Substitutions in a minibinder against a Herbaspirillum universal stress protein

The target is a universal stress protein from Herbaspirillum.

Target sequence: MYARILVPVDGSATANQALDEAIKLAKALGSTIEIIHVVDNSYILYDTGYQPPAGLHHDFVSAGQNILDDARKRVEAAGLPGNTRIIESPVAPGDIPATILRAARESSAELVVIGSHGQKGFRKMVLGSVAEKVMHQCPLPVWIIRGKQAAE

Starting binder sequence: SEEERERIRERMIRIIERYIEEYLRDIGPYLSESQREMVLALFRFLIEQAEEGVFEVEPYVEGGWLIIKVYDLDPENPRDHELRVPFTPPPSQ

Backbone model:
């Protein structure tokens, strides 16, 4: 018997670290991995009059597919099937955690592995990070990869 | 020495496994057998990956969750781990 492990990725170093740990675990347990990426559609608003640059949605989806292709290559290089899924969030801002929780309920996953921080180098760190909301609301066990505090 | 570190690690594994098994037994009516087996497998795996063979483990219960913090005491390992296992739904009130 083996478990399916859900791994959300966003291209950050922390997400890649979480994926690497999930790969080691999957090999040790004979588990499978499903890699997901959530595309944030908060810029698509019917009632605001906001006019995003042409092709912005396509650019977000293309970037998400590249993130998944990179993650797939990592999993396949380790000798595991590279199962990936791109998911579009609802229009409401900050709905990435809810989308991950929905994916966890809809899948046959038995464990979620997630990094504790989002993509490094972007100024918009999500308050109450995606990992924080997932770890408090997910109906499955959640294994969180955290960075150590630096020694002074 | 490497031999000393391996002996310490093996003792740590056995102590931690016994401690976690007793802890899981105490809350066992709220966990499925597969959840118990997953938690134990994760701990065994994590401890076996430790470079120094020394971990600090902090299990506790909070709001319907079993929370297990694992601090890898190897200063060259940049990561700690946290496992959260729901055994009752978080309270709505």
């Amino acid at each position: 018997m083996y478990a399916r492990i859900l791994v959300p990725v966003d291209g950050s170093a922390t997400a890649n670290q979480a994926l690497d740990e999930a790969i080691k675990l999957a090999k040790a347990l004979g588990s499978t991995i499903e890699i997901i990426h959530v595309v944030d559609n908060s810029y698509i608003l019917y009632d605001t009059g906001y006019q995003p640059p042409a092709g912005l949605h396509h650019d977000f989806v293309s970037a998400g597919q590249n993130i998944l292709d990179d993650a797939r290559k990592r999993v396949e290089a380790a000798g595991l099937p590279g199962n990936t899924r791109i998911i579009e969030s609802p229009v409401a801002p900050g709905d990435i955690p809810a989308t991950i929780l929905r994916a966890a309920r809809e899948s046959s996953a038995e464990l979620v592995v997630i990094g504790s921080h989002g993509q490094k180098g972007f100024r918009k760190m999500v308050l109450g990070s995606v990992a924080e909301k997932v770890m408090h609301q997910c109906p499955l066990p959640v294994w969180i990869i955290r960075g150590k505090q630096a020694a002074e | 020495s490497e031999e000393e570190r391996e002996r310490i690690r093996e003792r740590m594994i056995r102590i931690i496994e016994r401690y976690i098994e007793e802890y899981l037994r105490d809350i066992g009516p709220y966990l499925s057998e597969s959840q118990r087996e997953m938690v134990l497998a994760l701990f065994r795996f994590l401890i076996e990956q430790a470079e120094e063979g020394v971990f600090e483990v902090e299990p506790y219960v909070e709001g319907g969750w079993l929370i297990i913090k694992v601090y890898d005491l190897d200063p060259e390992n940049p990561r700690d781990h946290e496992l959260r296992v729901p055994f009752t739904p978080p309270p709505s009130q």

Every structure and outcome here comes from computational prediction, with nothing measured at the bench.

The first trial changes the binder's leucine 46 to glutamate and glutamate 82 to glutamine, and the modelled interaction gets much weaker. In the starting design, Leu46 on the second helix grazes the target's Trp143. Glu82, on the third strand, pairs its backbone with the target's Ile144, packs against it and forms a salt bridge with Arg146. The variant cannot be placed reliably. Either the new charge near an aromatic ring or the loss of the salt bridge could be responsible.

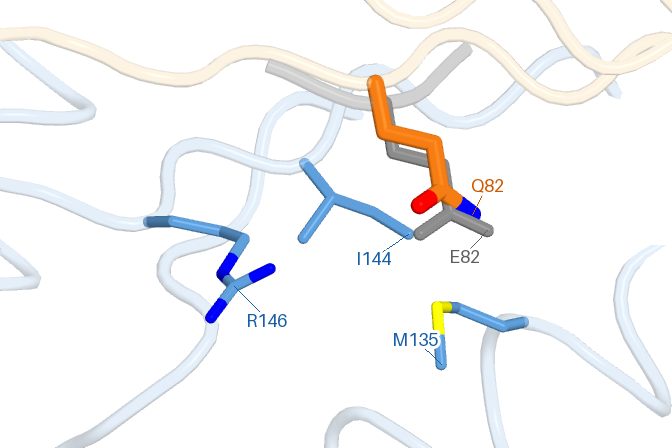
Glutamate 82 to glutamine, with the old side chain in gray, the new one in orange and the target's Met135, Ile144 and Arg146 in blue. The close-ups each come from a single predicted structure, whose polar contacts are dashed; a bond that most other predictions lack is treated as absent in the text.

The second trial changes glutamate 82 to leucine, which weakens the modelled interaction. No dependable binding arrangement emerges. Leucine could in principle pack against the target's Ile144, but it cannot pair with Arg146, so the acidic group probably matters here.

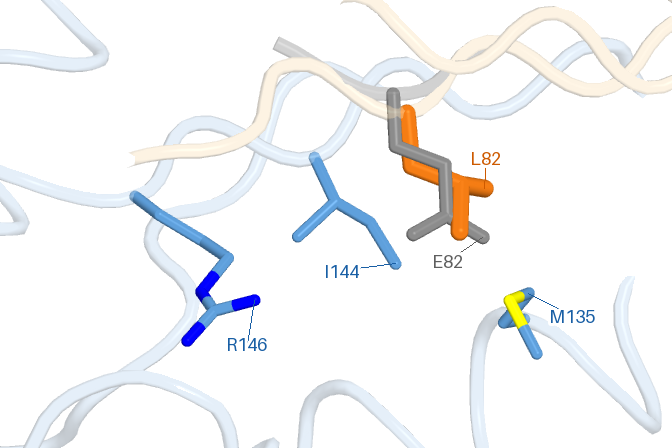
Glutamate 82 to leucine, beside the target's Met135, Ile144 and Arg146.

With leucine 83 to tryptophan, the third trial gives a far weaker modelled interaction. The binder's Leu83 lies on the third strand and rests against the target's Trp143. The variant's placement is uncertain, but a bulky double ring may not fit where leucine does.

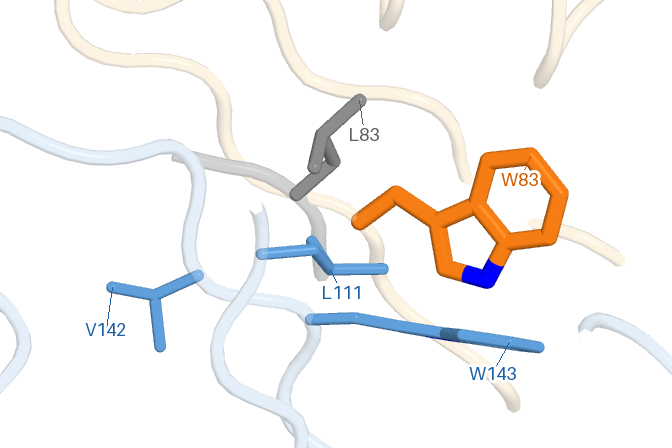
Leucine 83 to tryptophan, near the target's Leu111, Val142 and Trp143.

The fourth trial takes leucine 83 to arginine. The modelled interaction weakens sharply, again without a trustworthy complex. Arginine can stack on aromatic rings, but here it replaces a compact, nonpolar partner for the target's Trp143 with a long, charged one. Together with the tryptophan result, this suggests that the position needs a greasy side chain of moderate size.

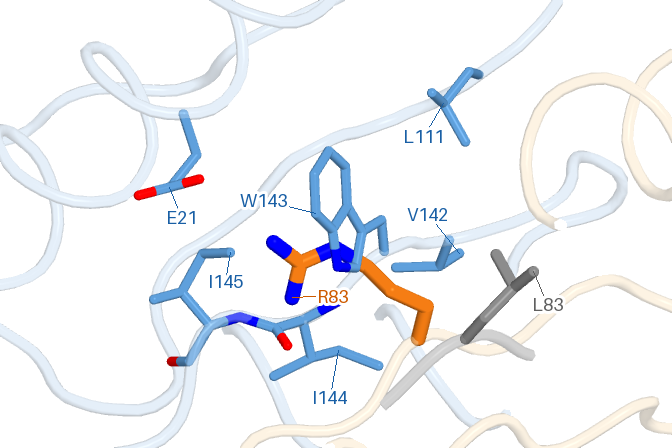
Leucine 83 to arginine, overlaid on the earlier design's pose, with target residues including Leu111, Val142 and Trp143.

In the fifth trial, leucine 42 to isoleucine and arginine 79 to threonine together make the modelled interaction stronger. On the binder's second helix, Leu42 packs against the target's Leu25, Leu111 and Trp143, and isoleucine keeps Leu25 and Trp143. On the third strand, Arg79 touches the target's Gln17 and Ile145 and forms a salt bridge with Glu21, but also sits near the positive Lys24. Threonine keeps only the Ile145 contact. Relief of charge repulsion may outweigh the lost salt bridge, though neither substitution is tested alone. Both enter the baseline.

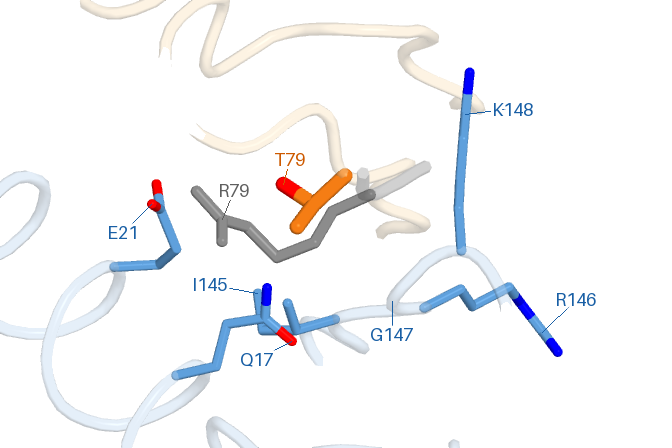
Arginine 79 to threonine, with target residues including Gln17, Glu21 and Ile145.

The sixth trial changes glutamate 82 to threonine and leaves the modelled interaction much weaker than in the new baseline. The binder no longer settles convincingly on the target. Threonine generally suits strands, but it is short and neutral and cannot replace the salt bridge to the target's Arg146. Glutamine and leucine also lack that charge, which makes its loss a plausible common cause.

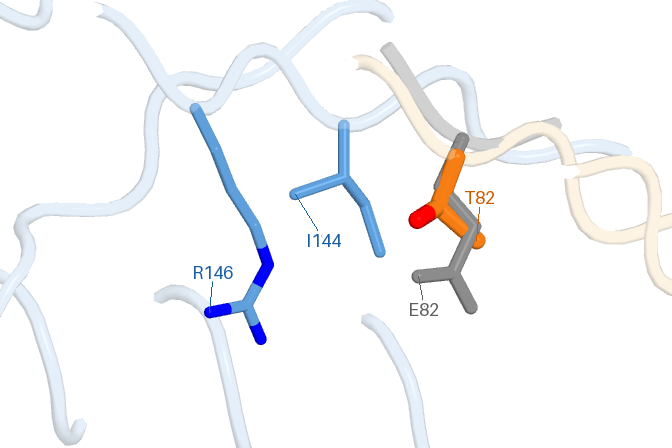
Glutamate 82 to threonine, beside the target's Ile144 and Arg146.

Aspartate 74 to leucine and histidine 81 to asparagine make up the seventh trial, and the modelled interaction becomes far weaker. The binder's Asp74 is in a loop and has no consistent target contact in this baseline, while His81 on the third strand packs against the target's Trp143 and Ile145. The variant gives no reliable structure to inspect. Losing the histidine ring is the more direct explanation, but leucine could also disturb the loop.

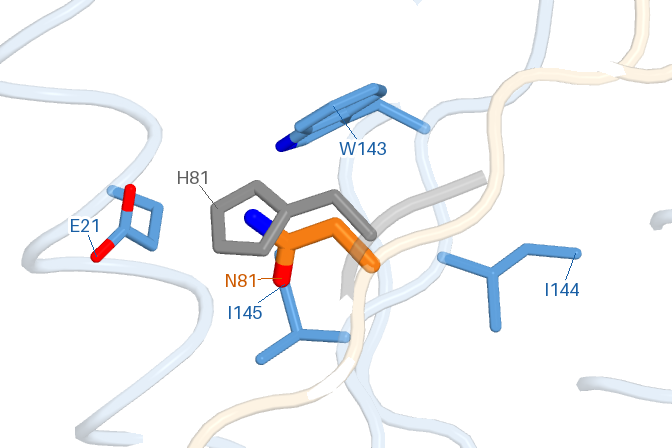
Histidine 81 to asparagine, near the target's Glu21, Trp143, Ile144 and Ile145.

The eighth trial changes arginine 84 to lysine, and the modelled interaction gets much stronger. The binder's Arg84, on the third strand, packs against the target's Met135 and Ile144, hydrogen-bonds to the Met135 backbone and pairs its own backbone with Val142. Lysine retains only the Met135 packing and the Val142 pairing, so the local contacts do not explain the gain. Farther away, the binder's Ser34 gains a hydrogen bond to the target's Glu110 and its Met38 picks up Ala3 and Ile5, while its Phe45 leaves Lys24. The slimmer lysine may let the second helix seat better. Lys84 joins Ile42 and Thr79 in the baseline.

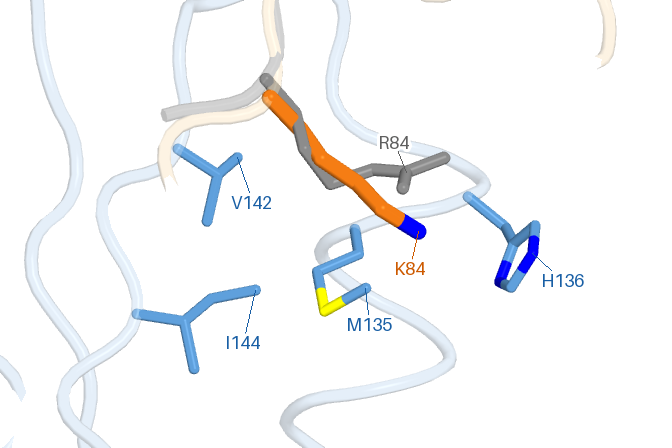
Arginine 84 to lysine, with the target's Met135, His136, Val142 and Ile144.

The ninth trial combines proline 78 to alanine with leucine 83 to lysine, for a much weaker modelled interaction. In the baseline, the binder's loop residue Pro78 bonds backbone to backbone with the target's Lys148, and Leu83 packs on Trp143. The variant's position on the target is unresolved. Lysine echoes the charge problem suspected for arginine at 83, although alanine may also loosen the loop.

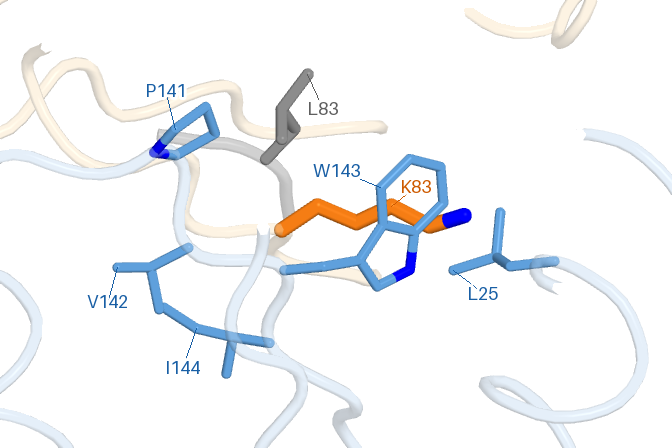
Leucine 83 to lysine, overlaid on the earlier design's pose, with target residues including Leu25, Pro141 and Trp143.

In the tenth trial, aspartate 80 to glycine greatly weakens the modelled interaction. The binder's Asp80, on the third strand, pairs its backbone with the target's Arg146 and packs against Lys148. Glycine keeps the backbone bond but has no side chain to meet Lys148, and its flexibility may unsettle the strand. The binder's Met38 also loses the target's Ile5 and Leu29.

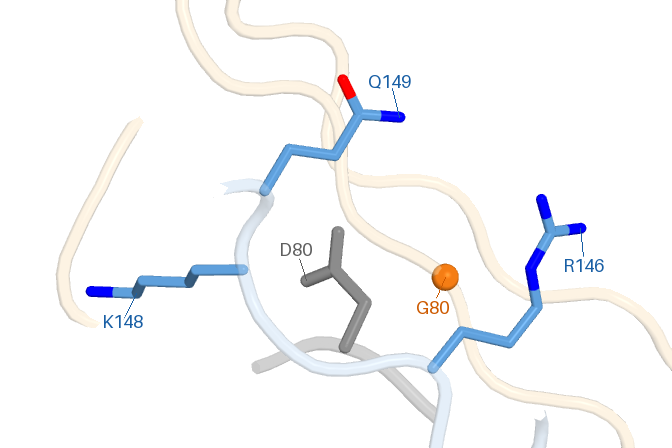
Aspartate 80 to glycine, beside the target's Arg146, Lys148 and Gln149.

The eleventh trial changes proline 78 to serine, and the modelled interaction is far weaker. Serine preserves the backbone bond to the target's Lys148 and even adds packing there. Despite some gains elsewhere, the binder's Asp74 loses the backbone bond it makes to Lys148 in the current baseline, and its Met38 loses the target's Ile5. Proline's ring restricts the backbone, so its role may be to hold the loop in shape.

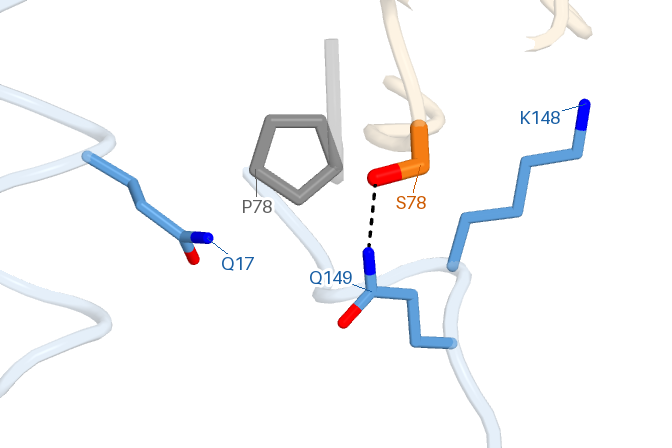
Proline 78 to serine, near the target's Gln17, Lys148 and Gln149.

Leucine 73 to lysine and asparagine 77 to tyrosine, in the twelfth trial, weaken the modelled interaction substantially. Both positions lie in that same binder loop. Leu73 makes no lasting target contact, whereas Asn77 hydrogen-bonds to the target's Glu21 and, through its backbone, to Lys148. With no credible complex for the variant, suspicion falls on the loss of Asn77, but this pair cannot separate the causes.

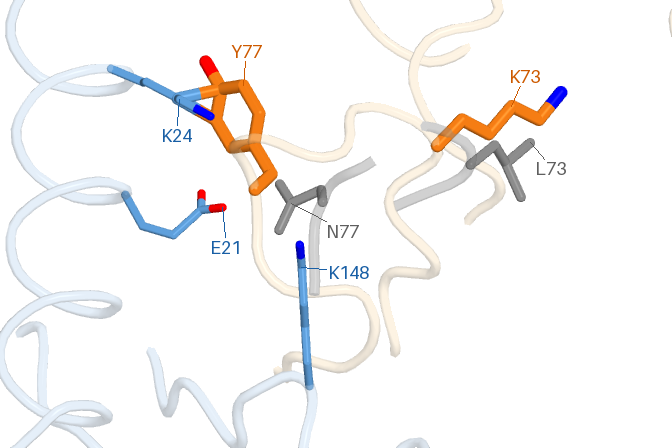
Asparagine 77 to tyrosine and leucine 73 to lysine, with the target's Glu21, Lys24 and Lys148.

The thirteenth trial takes asparagine 77 to glycine, and the modelled interaction again becomes much weaker. Glycine keeps the backbone bond to the target's Lys148 but loses the hydrogen bond to Glu21. The binder's neighboring Pro78 loses its own bond to Lys148, and its Met38 parts from the target's Ile5. The asparagine side chain appears to help anchor the loop.

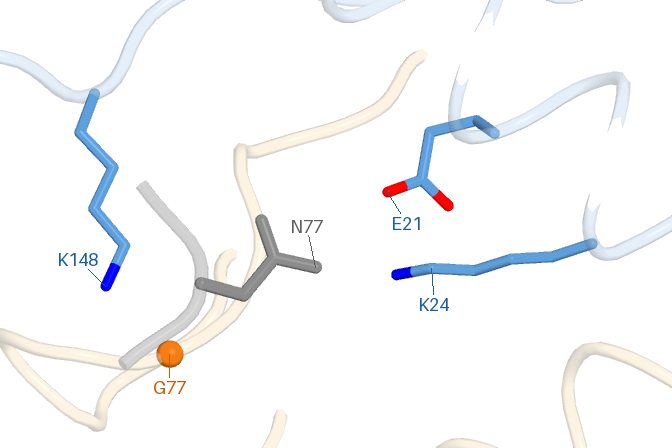
Asparagine 77 to glycine, near the target's Glu21, Lys24 and Lys148.

The fourteenth trial makes asparagine 77 to tyrosine alone, and the modelled interaction weakens greatly. Tyrosine only brushes the target's Lys148 and makes neither of asparagine's hydrogen bonds, while the binder's Met38 again loses the target's Ile5. This substitution is thus harmful even without Lys73. Glycine and tyrosine both forfeit the Glu21 bond, which points to a need for a small polar side chain.

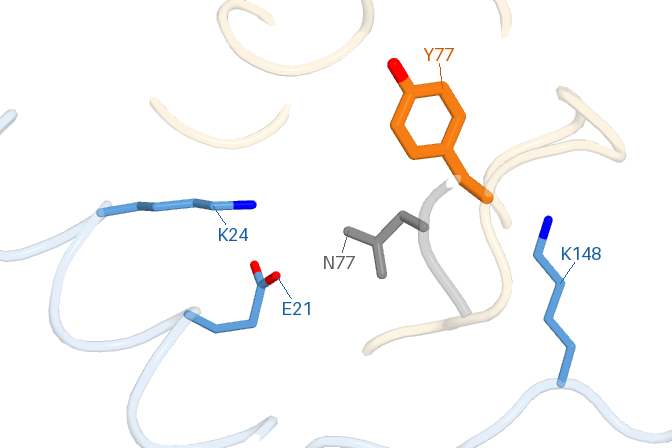
Asparagine 77 to tyrosine, beside the target's Glu21, Lys24 and Lys148.

The fifteenth trial pairs glutamine 35 to aspartate with proline 78 to serine, giving a far weaker modelled interaction. On the binder's second helix, Gln35 skims the target's Glu110, whereas aspartate packs against Pro141. Ser78 keeps the backbone bond to the target's Lys148. The helix contacts shift: Ala41 and Phe45 gain the target's Leu29 and Lys24 respectively, but Met38 loses Ile5 and Leu29, and Ile42 loses Leu111, which it touches in the current baseline. Since Ser78 alone already causes a large drop, the effect of Asp35 is unclear.

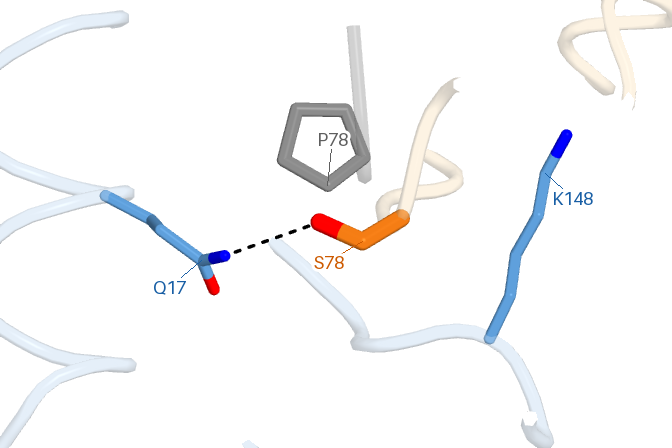
Proline 78 to serine, with the target's Gln17 and Lys148.

The best design is the baseline reached in the eighth trial, carrying leucine 42 to isoleucine, arginine 79 to threonine and arginine 84 to lysine. Its modelled interaction is much stronger than the starting design's, and its interface is predicted with confidence.

Final binder sequence: SEEERERIRERMIRIIERYIEEYLRDIGPYLSESQREMVLAIFRFLIEQAEEGVFEVEPYVEGGWLIIKVYDLDPENPTDHELKVPFTPPPSQ

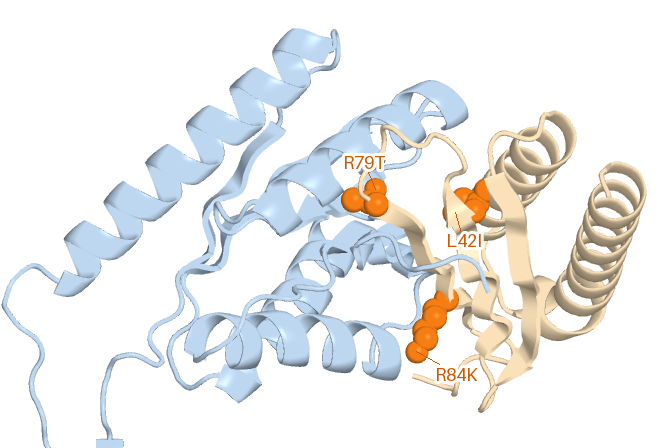
The whole final complex, with the target in pale blue, the binder in pale orange and the side chains that differ from the start as orange spheres.

The predictions favor a binder strand that pairs with the target's backbone at Val142, Ile144 and Arg146. On that strand they favor aspartate at 80 against the target's Lys148, and histidine at 81 and leucine at 83 against Trp143, although His81 is only changed as part of a pair. Glutamate is preferred at 82, even though its salt bridge is absent from the final model. Lysine does better than arginine at 84, beside the target's Met135. Threonine at 79, on the target's Ile145, is supported only in combination with Ile42.

The binder's second helix supplies nonpolar side chains, with Met38, Ile42, Phe45 and Leu46 covering the target patch formed by Ile5, Leu25, Leu29, Leu111 and Trp143. The loop before the third strand is favored with Asn77 to bond to the target's Glu21 and a rigid Pro78 beside Lys148. The changes to avoid, by these predictions, are a bulky or positively charged residue at binder position 83, a neutral one at 82, glycine at 80, glycine or tyrosine at 77, and the loss of proline at 78.